The target was a bacterial dirigent protein, and the sequence used may represent a single domain of it. The binding site consisted of an exposed β-strand, the loops at either end of it and a neighbouring, largely hydrophobic helical face.

Target sequence: MGAVMSSGGVRRGRYFQSTFTQNFALIAMVQLAESLDVKKGVAFLLVQERGSDSGEVLFQVVNNVMIRRPSNDEFLAGEAGTNYFGVAMGKLAVMMDTDANSGSLIFYLRKGETPYRGGLVKFEGRYRIFVGFSGGTEDQDVEIARTGMAMLFPK

Starting sequence of the 63-residue minibinder: MERLEDGQYTIRLQSEDGSVSLTFKFLGLDEEQFEEVKEFVEENADFILSIQSTDYRRRRRRF

Folding the sequences together gives this model.
């Protein structure tokens, strides 16, 4: 198996696997978020083989706001902060468990799992591709995530 | 934990036997926000690693 993996001519990376392409997708998502006046949150991306026990998740953060805790004044007024990293991980967890976009299979959620849309999954050969965003409304998050996925799979 | 470039940080999580791992690369964090994320990751490391594990997905099955 190792020798087959080292026969480089057939091992050229796919477009969506390129670090350049992935970084470009993340930047495009944040740029769209900014154009929609979404001033906080995180875009995320993971490409991995189906069944893999390892992965590299990339995060591009909006305006350095990934965990937002309320001020004392906000707390006393009934306002809460948001852990956008936690929400993003929740979307990813549900997608990895269900092989479906986040928020699309709400009847299968366990206690503590996020019901929110904004994570998209795509299958390409032996790979699963996860792209998502947390920080806007659900509709904004989906639109942003779609932009990232489109960058990985241009027409 | 390493700062590679301005606003870029990496966290590596690995199970004790090395069979499950996740690497997080963050772009656009400052040190204060990174320390908060690191604290959250450390407090929830077993759960976060379980998201990646095939065993985690099998353990979530019902009879």
């Amino acid at each position: 198996m190792g020798a087959v993996m080292s026969s480089g001519g057939v091992r050229r990376g796919r477009y969506f696997q390129s670090t350049f392409t992935q970084n470009f997708a993340l930047i495009a998502m944040v740029q769209l978020a900014e154009s929609l006046d979404v001033k906080k949150g995180v875009a995320f991306l993971l490409v991995q083989e189906r069944g893999s026990d390892s992965g590299e998740v990339l995060f591009q953060v909006v305006n350095n706001v990934m965990i937002r805790r309320p001020s004392n004044d906000e707390f006393l007024a009934g306002e809460a902060g948001t852990n956008y990293f936690g929400v993003a991980m929740g979307k990813l967890a549900v997608m990895m468990d269900t092989d479906a976009n986040s928020g699309s299979l709400i009847f299968y959620l366990r206690k503590g799992e996020t019901p929110y849309r904004g994570g998209l999954v795509k299958f390409e050969g032996r790979y699963r591709i996860f792209v998502g965003f947390s920080g806007g409304t659900e509709d904004q998050d989906v639109e942003i995530a779609r932009t990232g996925m489109a960058m990985l799979f241009p027409k | 934990m390493e700062r590679l470039e301005d606003g870029q940080y990496t966290i590596r999580l690995q199970s004790e036997d090395g069979s499950v791992s996740l690497t997080f690369k963050f772009l656009g964090l400052d040190e204060e926000q990174f320390e908060e994320v690191k604290e959250f990751v450390e407090e929830n490391a077993d759960f976060i690693l379980s998201i990646q594990s095939t065993d985690y997905r099998r353990r979530r099955r019902r009879f």

All structures and effects on binding described here came from computational prediction, and none was measured in the laboratory.

In the starting model, the binder's second strand paired with the target's strand from G55 to V61. The binder's F24, F26 and first helix covered a nonpolar surface that included the target's F59, M66, F85 and M89, while its arginine-rich tail lay near the target's D97, R110 and E113. Each variant was made from the best design so far, termed the incumbent, and compared with it. Mutated positions always refer to the binder.

## Variant 1: positions 21, 30 and 40

The variant combining S to L at position 21, D to L at position 30 and F to S at position 40 was predicted to bind much worse than the starting design. No reliable pose emerged, so only the original contacts could be examined. S21 had formed backbone hydrogen bonds with the target's D53 and G55, D30 had hydrogen-bonded to the target's N64, and F40 had rested against the target's F85 and G86. Leucine offers no side-chain hydrogen bond, and serine cannot cover a nonpolar patch as phenylalanine does, but the loss could not be assigned to any one mutation.

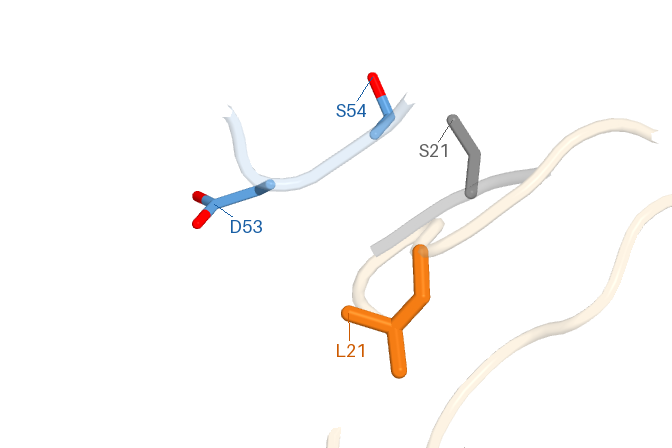
S to L at position 21 beside the target's D53 and S54, with the old side chain in gray, the new one in orange and target residues in blue. Only one of the repeated predictions is pictured each time, with dashes for its possible hydrogen bonds; the text goes by what most predictions agree on, which may be fewer bonds.

## Variant 2: position 22

The binder bearing L to Q at position 22 underperformed the incumbent in predicted binding, and its placement on the target was uncertain. L22, on the pairing strand, had lain against the target's G55. Glycine leaves an exposed stretch of backbone that a nonpolar side chain can cover, and a polar amide was probably less suited to that setting.

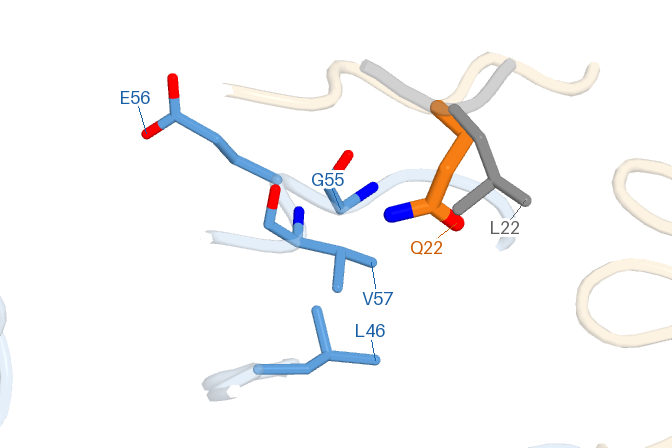
L to Q at position 22, shown with the target's L46, G55, E56 and V57.

## Variant 3: positions 23 and 54

For T to I at position 23 with T to R at position 54, the model indicated impaired binding and gave no dependable pose. T23 had paired through its backbone with the target's G55 and V57 and contacted the target's E56. T54, in the binder's second helix, had hydrogen-bonded to the target's D53. Arginine might seem a natural partner for aspartate, but its length may not suit a site occupied by a short hydroxyl side chain. The mutations were not tested separately.

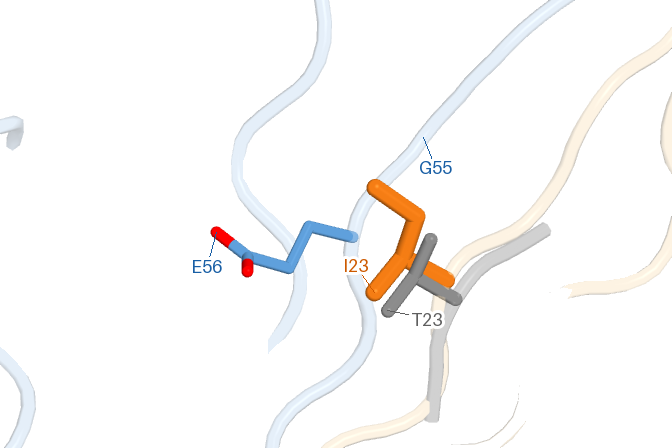
T to I at position 23, next to the target's G55 and E56.

## Variant 4: position 36

In silico, the affinity of the variant with E to L at position 36 improved over the incumbent. E36, in the first helix, had contacted the target's I67 and formed a salt bridge with the target's R69. Leucine gave up the salt bridge but packed against both residues, suggesting that nonpolar contact here was worth more than an exposed ion pair. Elsewhere, the binder's F47 reached the target's G112, and the salt bridge to the target's D97 passed from the binder's R60 to R58. This variant became the incumbent.

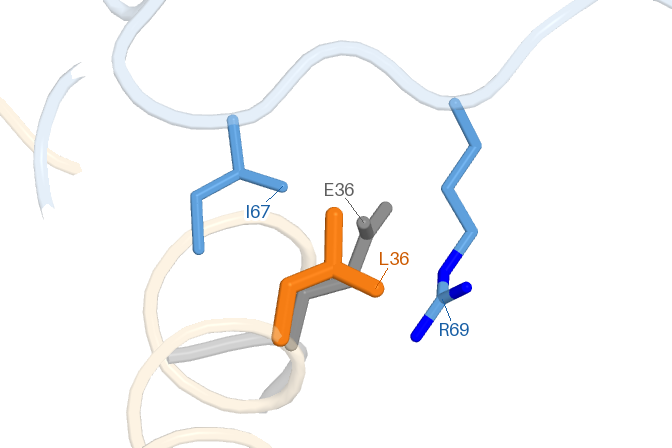
E to L at position 36, with the target's I67 and R69.

## Variant 5: positions 19, 23 and 55

With S to V at position 19, T to H at position 23 and D to L at position 55, the binder was expected to grip the target about as tightly as the incumbent did. V19 made fuller contact with the target's D53 than serine had, and L55 settled against the target's M96 and D97, without net benefit. H23 kept the threonine's backbone pairing and its contact with the target's E56. Position 23 therefore appeared not to require threonine, which cast some suspicion on R54 in variant 3, although isoleucine and histidine need not behave alike. The incumbent was retained.

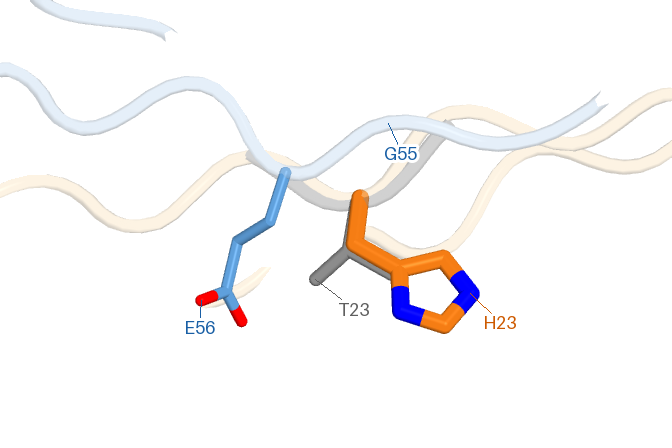
T to H at position 23, alongside the target's G55 and E56.

## Variant 6: position 41

Mutating V to F at position 41 was expected to weaken the complex severely. V41 had packed from the first helix against the target's F85, which was also surrounded by the binder's F24, F26, V37 and F40. No trustworthy pose was obtained with phenylalanine. The likeliest reading was that an already filled hydrophobic cluster had no room for another ring.

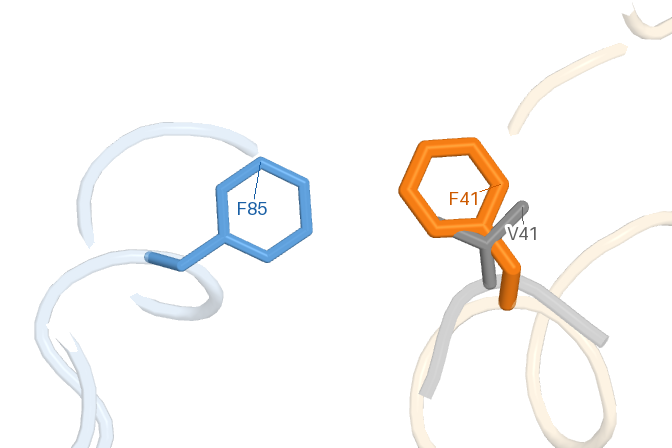
V to F at position 41 and the target's F85.

## Variant 7: positions 24, 33 and 39

The variant carrying F to L at position 24, Q to H at position 33 and E to D at position 39 was predicted to bind far worse. L24 still touched the target's V57 and F59 but no longer reached F85 and M89 on the target's helix. Q33 had hydrogen-bonded to the backbone of the target's M66 and I67, whereas H33 bonded to that of N64 instead. The shorter D39 lost the salt bridge that E39 made with the target's R69, and the binder's D30 also lost a hydrogen bond to the target's N64. Reduced side-chain reach was a plausible common cause, but individual contributions were unresolved.

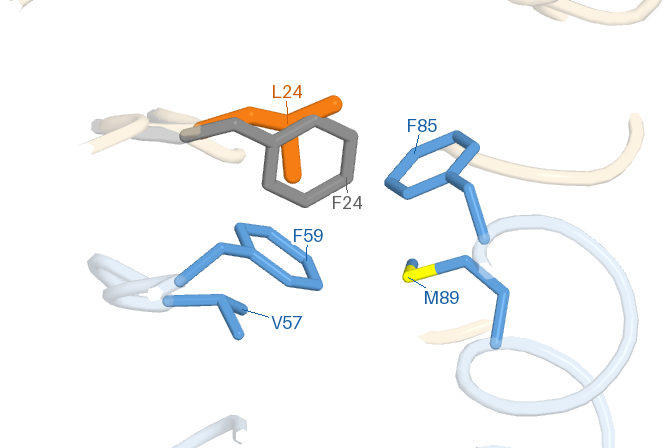
F to L at position 24, among the target's V57, F59, F85 and M89.

## Variant 8: position 27

The binder bearing L to K at position 27 was predicted to outperform the incumbent. At this end of the pairing strand, lysine kept the same backbone hydrogen bonds to the target's F59 and V61. The contacts did not explain the gain, since none was added and several were lost, including that between the binder's L29 and the target's M66. A charged side chain may simply have suited a solvent-facing position better. K27 was carried forward with L36.

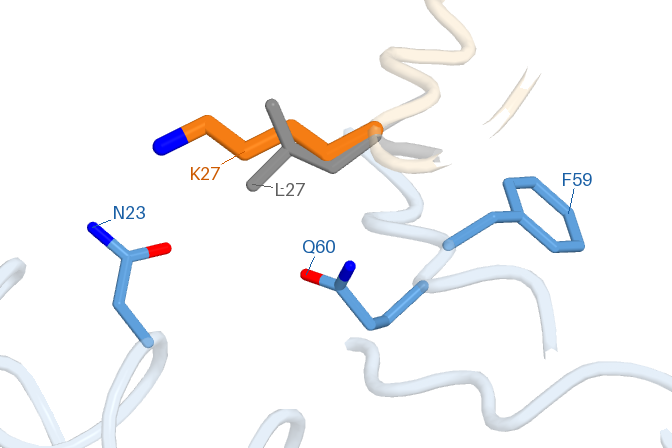
L to K at position 27, near the target's N23, F59 and Q60.

## Variant 9: position 26

Model output for F to Y at position 26 indicated greatly impaired binding, with no well-defined pose. F26 had been nestled among the target's F59, M66 and F85. Tyrosine differs only by a hydroxyl group, which requires both space and a hydrogen-bonding partner, and this nonpolar pocket probably supplied neither.

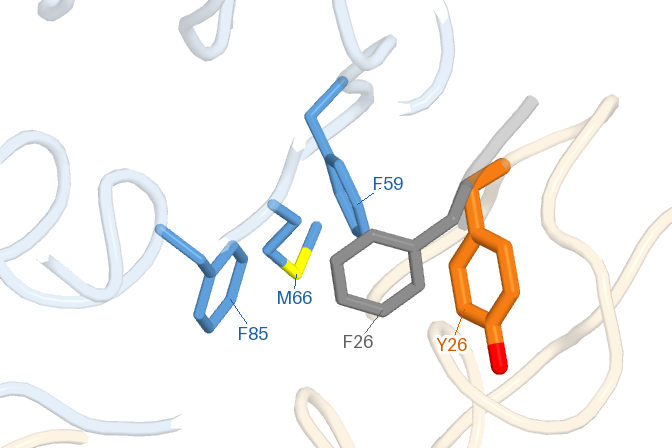
F to Y at position 26, with the target's F59, M66 and F85.

## Variant 10: positions 21, 30 and 61

In silico, affinity declined sharply relative to the incumbent for S to P at position 21, D to S at position 30 and R to D at position 61. The binder could not be placed with confidence. S21 had paired with the backbone of the target's D53 and G55, D30 had bonded to the target's N64, and R61 had only grazed the target's R110. Proline lacks a backbone amide hydrogen and tends to disrupt strands, making it the leading suspect, although it was not tested alone.

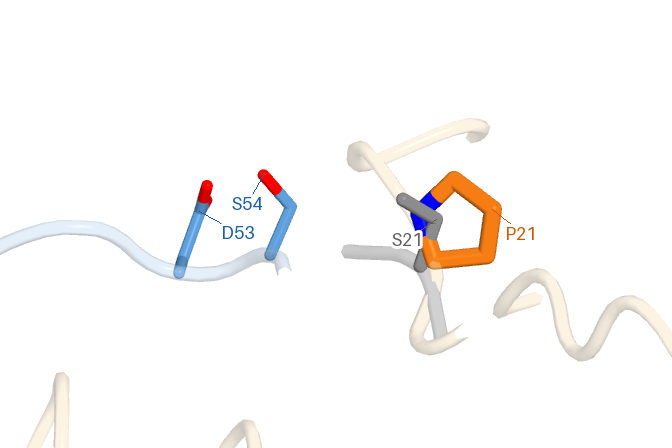
S to P at position 21, beside the target's D53 and S54.

## Variant 11: positions 22 and 29

Once L to V at position 22 and L to I at position 29 were introduced, the binder was expected to hold the target more tightly than the incumbent did. V22 made only light contact with the target's G55 and V57, but unlike the glutamine of variant 2 it was nonpolar, and its β-branched shape favors strands. In the loop after the strand, I29 contacted the target's V61 and M66, where leucine had reached only V61. The binder's I48 also met the target's M89, and T54 gained a backbone hydrogen bond to the target's D53. Both mutations were carried forward.

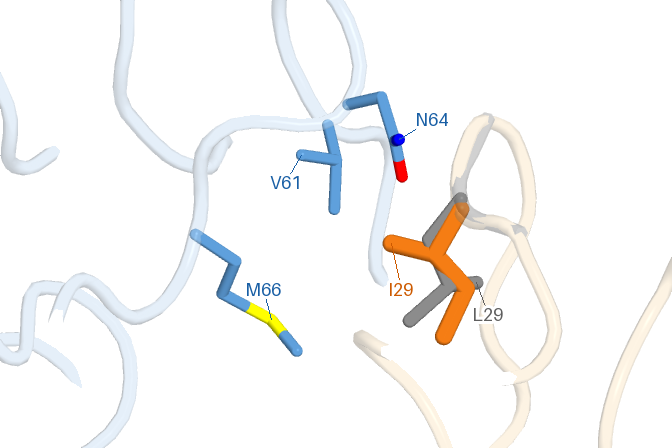
L to I at position 29, with the target's V61, N64 and M66.

## Variant 12: positions 25 and 52

Together, K to Y at position 25 and Q to R at position 52 were expected to weaken the complex. Y25 preserved the strand pairing and the packing against the target's E56 and L58, but lost the lysine's salt bridge to E56. Q52 had hydrogen-bonded to the target's Q48 and G55 backbone, whereas R52 merely skimmed the surrounding surface. The binder's T54 also lost its backbone bond to the target's D53. Either mutation could have been responsible, as each removed polar contacts without an evident replacement.

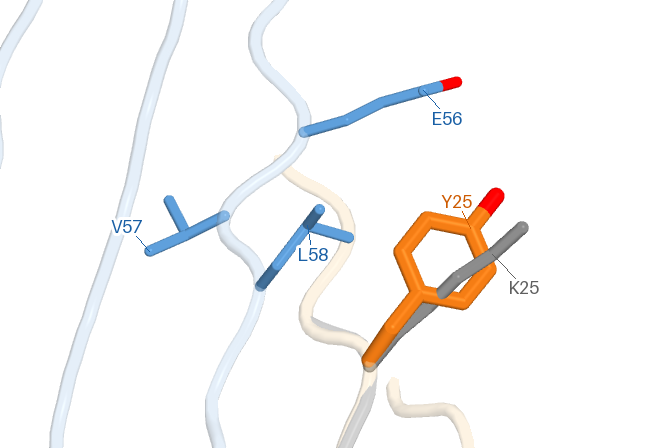
K to Y at position 25, across from the target's E56, V57 and L58.

## Variant 13: position 29

The variant reverting I to L at position 29 was predicted to bind about as well as the incumbent. Leucine kept the contact with the target's V61 and lost that with M66. The extra contact thus seemed to matter little, which pointed to V22 as the likelier source of the gain in variant 11. The incumbent kept I29.

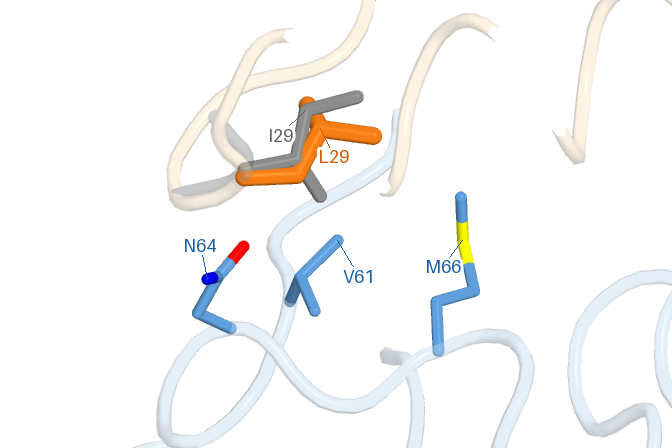
I to L at position 29, near the target's V61, N64 and M66.

## Variant 14: position 39

The binder bearing E to Q at position 39 performed like the incumbent in the prediction. The salt bridge to the target's R69 gave way to a glancing contact. As at position 36, an ion pair with this arginine appeared dispensable, suggesting that the changes at positions 24 and 33 mattered more in variant 7. E39 remained in the incumbent.

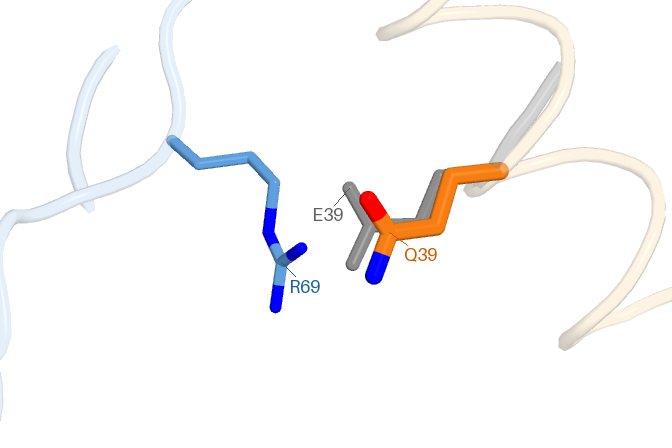
E to Q at position 39 and the target's R69.

## Variant 15: positions 19, 21 and 52

For S to K at position 19, S to T at position 21 and Q to F at position 52, the model indicated improved binding. K19 only brushed the target's D53 and S54. T21 kept the backbone pairing with the target's G55 and exchanged the bond to D53 for one to S54. F52 traded the glutamine's hydrogen bonds for packing against the target's L46, G55 and M96. An aromatic ring plausibly suited this nonpolar patch better than glutamine or the arginine of variant 12, and threonine favors strands, but no mutation was isolated. All three entered the incumbent.

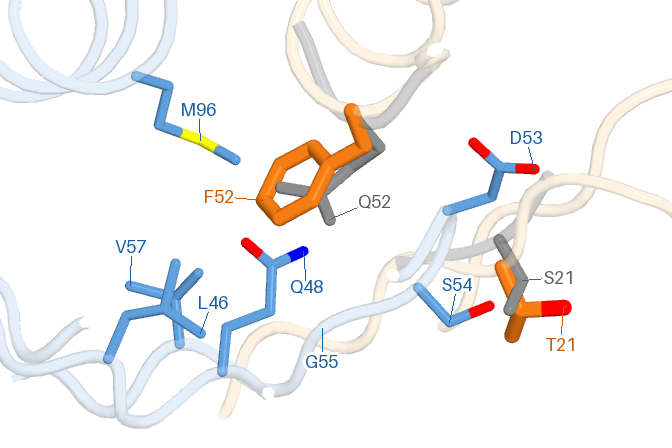
Q to F at position 52 and S to T at position 21, with the target's L46, Q48, D53, S54, G55, V57 and M96.

## Variant 16: positions 55 and 63

In silico, the affinity of the variant with D to E at position 55 and F to Q at position 63 was on par with the incumbent. D55 had made no consistent contact, and E55 scarcely reached the target's D53. The terminal F63 had leaned on the target's Y108, whereas Q63 only grazed the target's R110, against which the binder's R60 now packed. Both positions appeared peripheral, and neither mutation was kept.

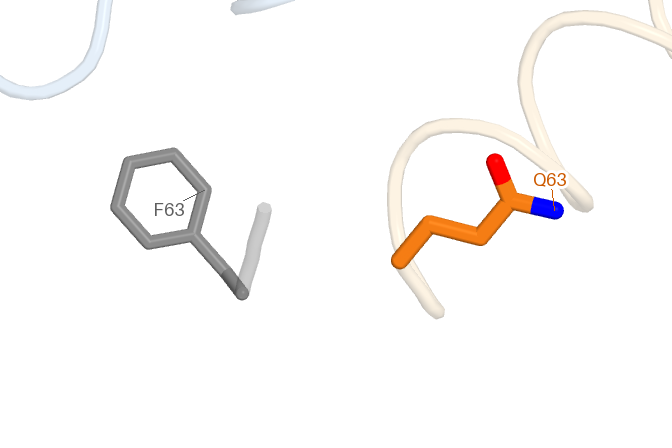
F to Q at position 63, with the old binder laid onto the new pose and no target residue close enough to be drawn.

## Variant 17: positions 30 and 37

With D to S at position 30 and V to A at position 37, the binder was expected to hold the target about as firmly as the incumbent did. S30 preserved hydrogen bonding to the target's N64, which argued against this mutation as the main problem in variant 10. A37 still contacted the target's F85 but lost M66, while the binder's F47 and R62 gained contacts with the target's K111 and F107, respectively. A smaller side chain thus seemed tolerable at this part of the cluster. The incumbent was unchanged.

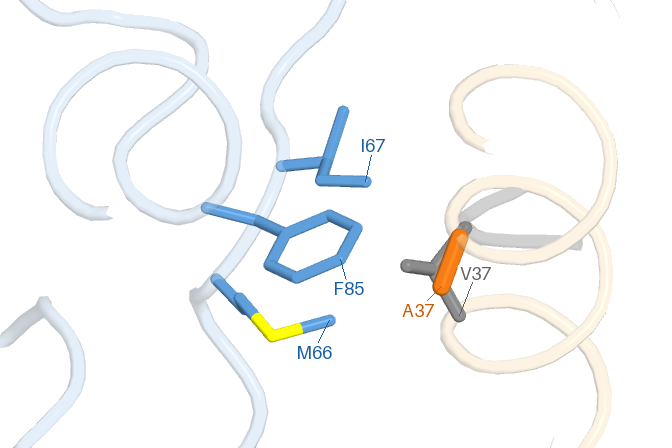
V to A at position 37, shown with the target's M66, I67 and F85.

## Overall design and site preferences

The best design was variant 15, which carried K19, T21, V22, K27, I29, L36 and F52. It was predicted to bind far better than the starting design, with a confidently modelled interface.

Final sequence: MERLEDGQYTIRLQSEDGKVTVTFKFKGIDEEQFELVKEFVEENADFILSIFSTDYRRRRRRF

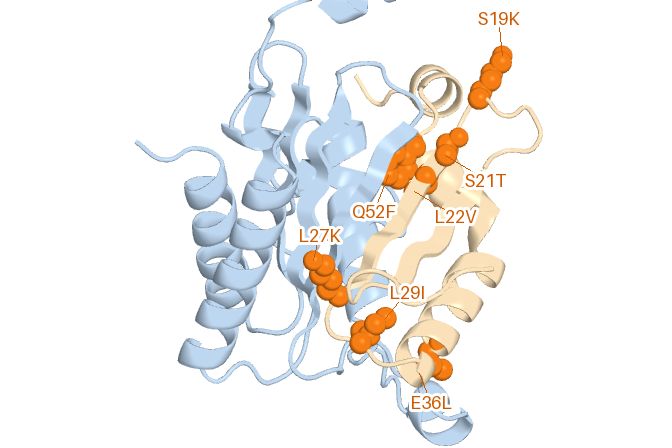
The final complex, with the target in pale blue, the binder in pale orange and side chains that differ from the start as orange spheres.

The predictions favored a binder whose positions 21 to 27 paired as an unbroken strand with the target's G55 to V61. The best design had strand-forming threonine at 21, a small nonpolar residue at 22, lysine at 25 facing the target's E56 and lysine at 27. Its hydrophobic centre placed F24, F26, F40 and a compact V41 around the target's F85, with the strand's rings also covering the target's F59. Leucine was preferred to glutamate at 36, against the target's I67, and phenylalanine at 52 was part of a favorable combination near the target's L46 and M96. Short hydrogen-bonding residues at 30 and 54, and glutamine at 33, engaged the target's loops.

The predictions argued against a hydroxyl on the ring at 26, an aromatic ring at 41 and glutamine at 22. With less certainty, since they arose in combinations, they also disfavored proline at 21, smaller residues at 24 or 40, histidine at 33 and arginine at 52 or 54. Salt bridges to the target's R69 and the changes tried at 55 and 63 appeared to matter less than a regular strand and a closely fitted nonpolar core.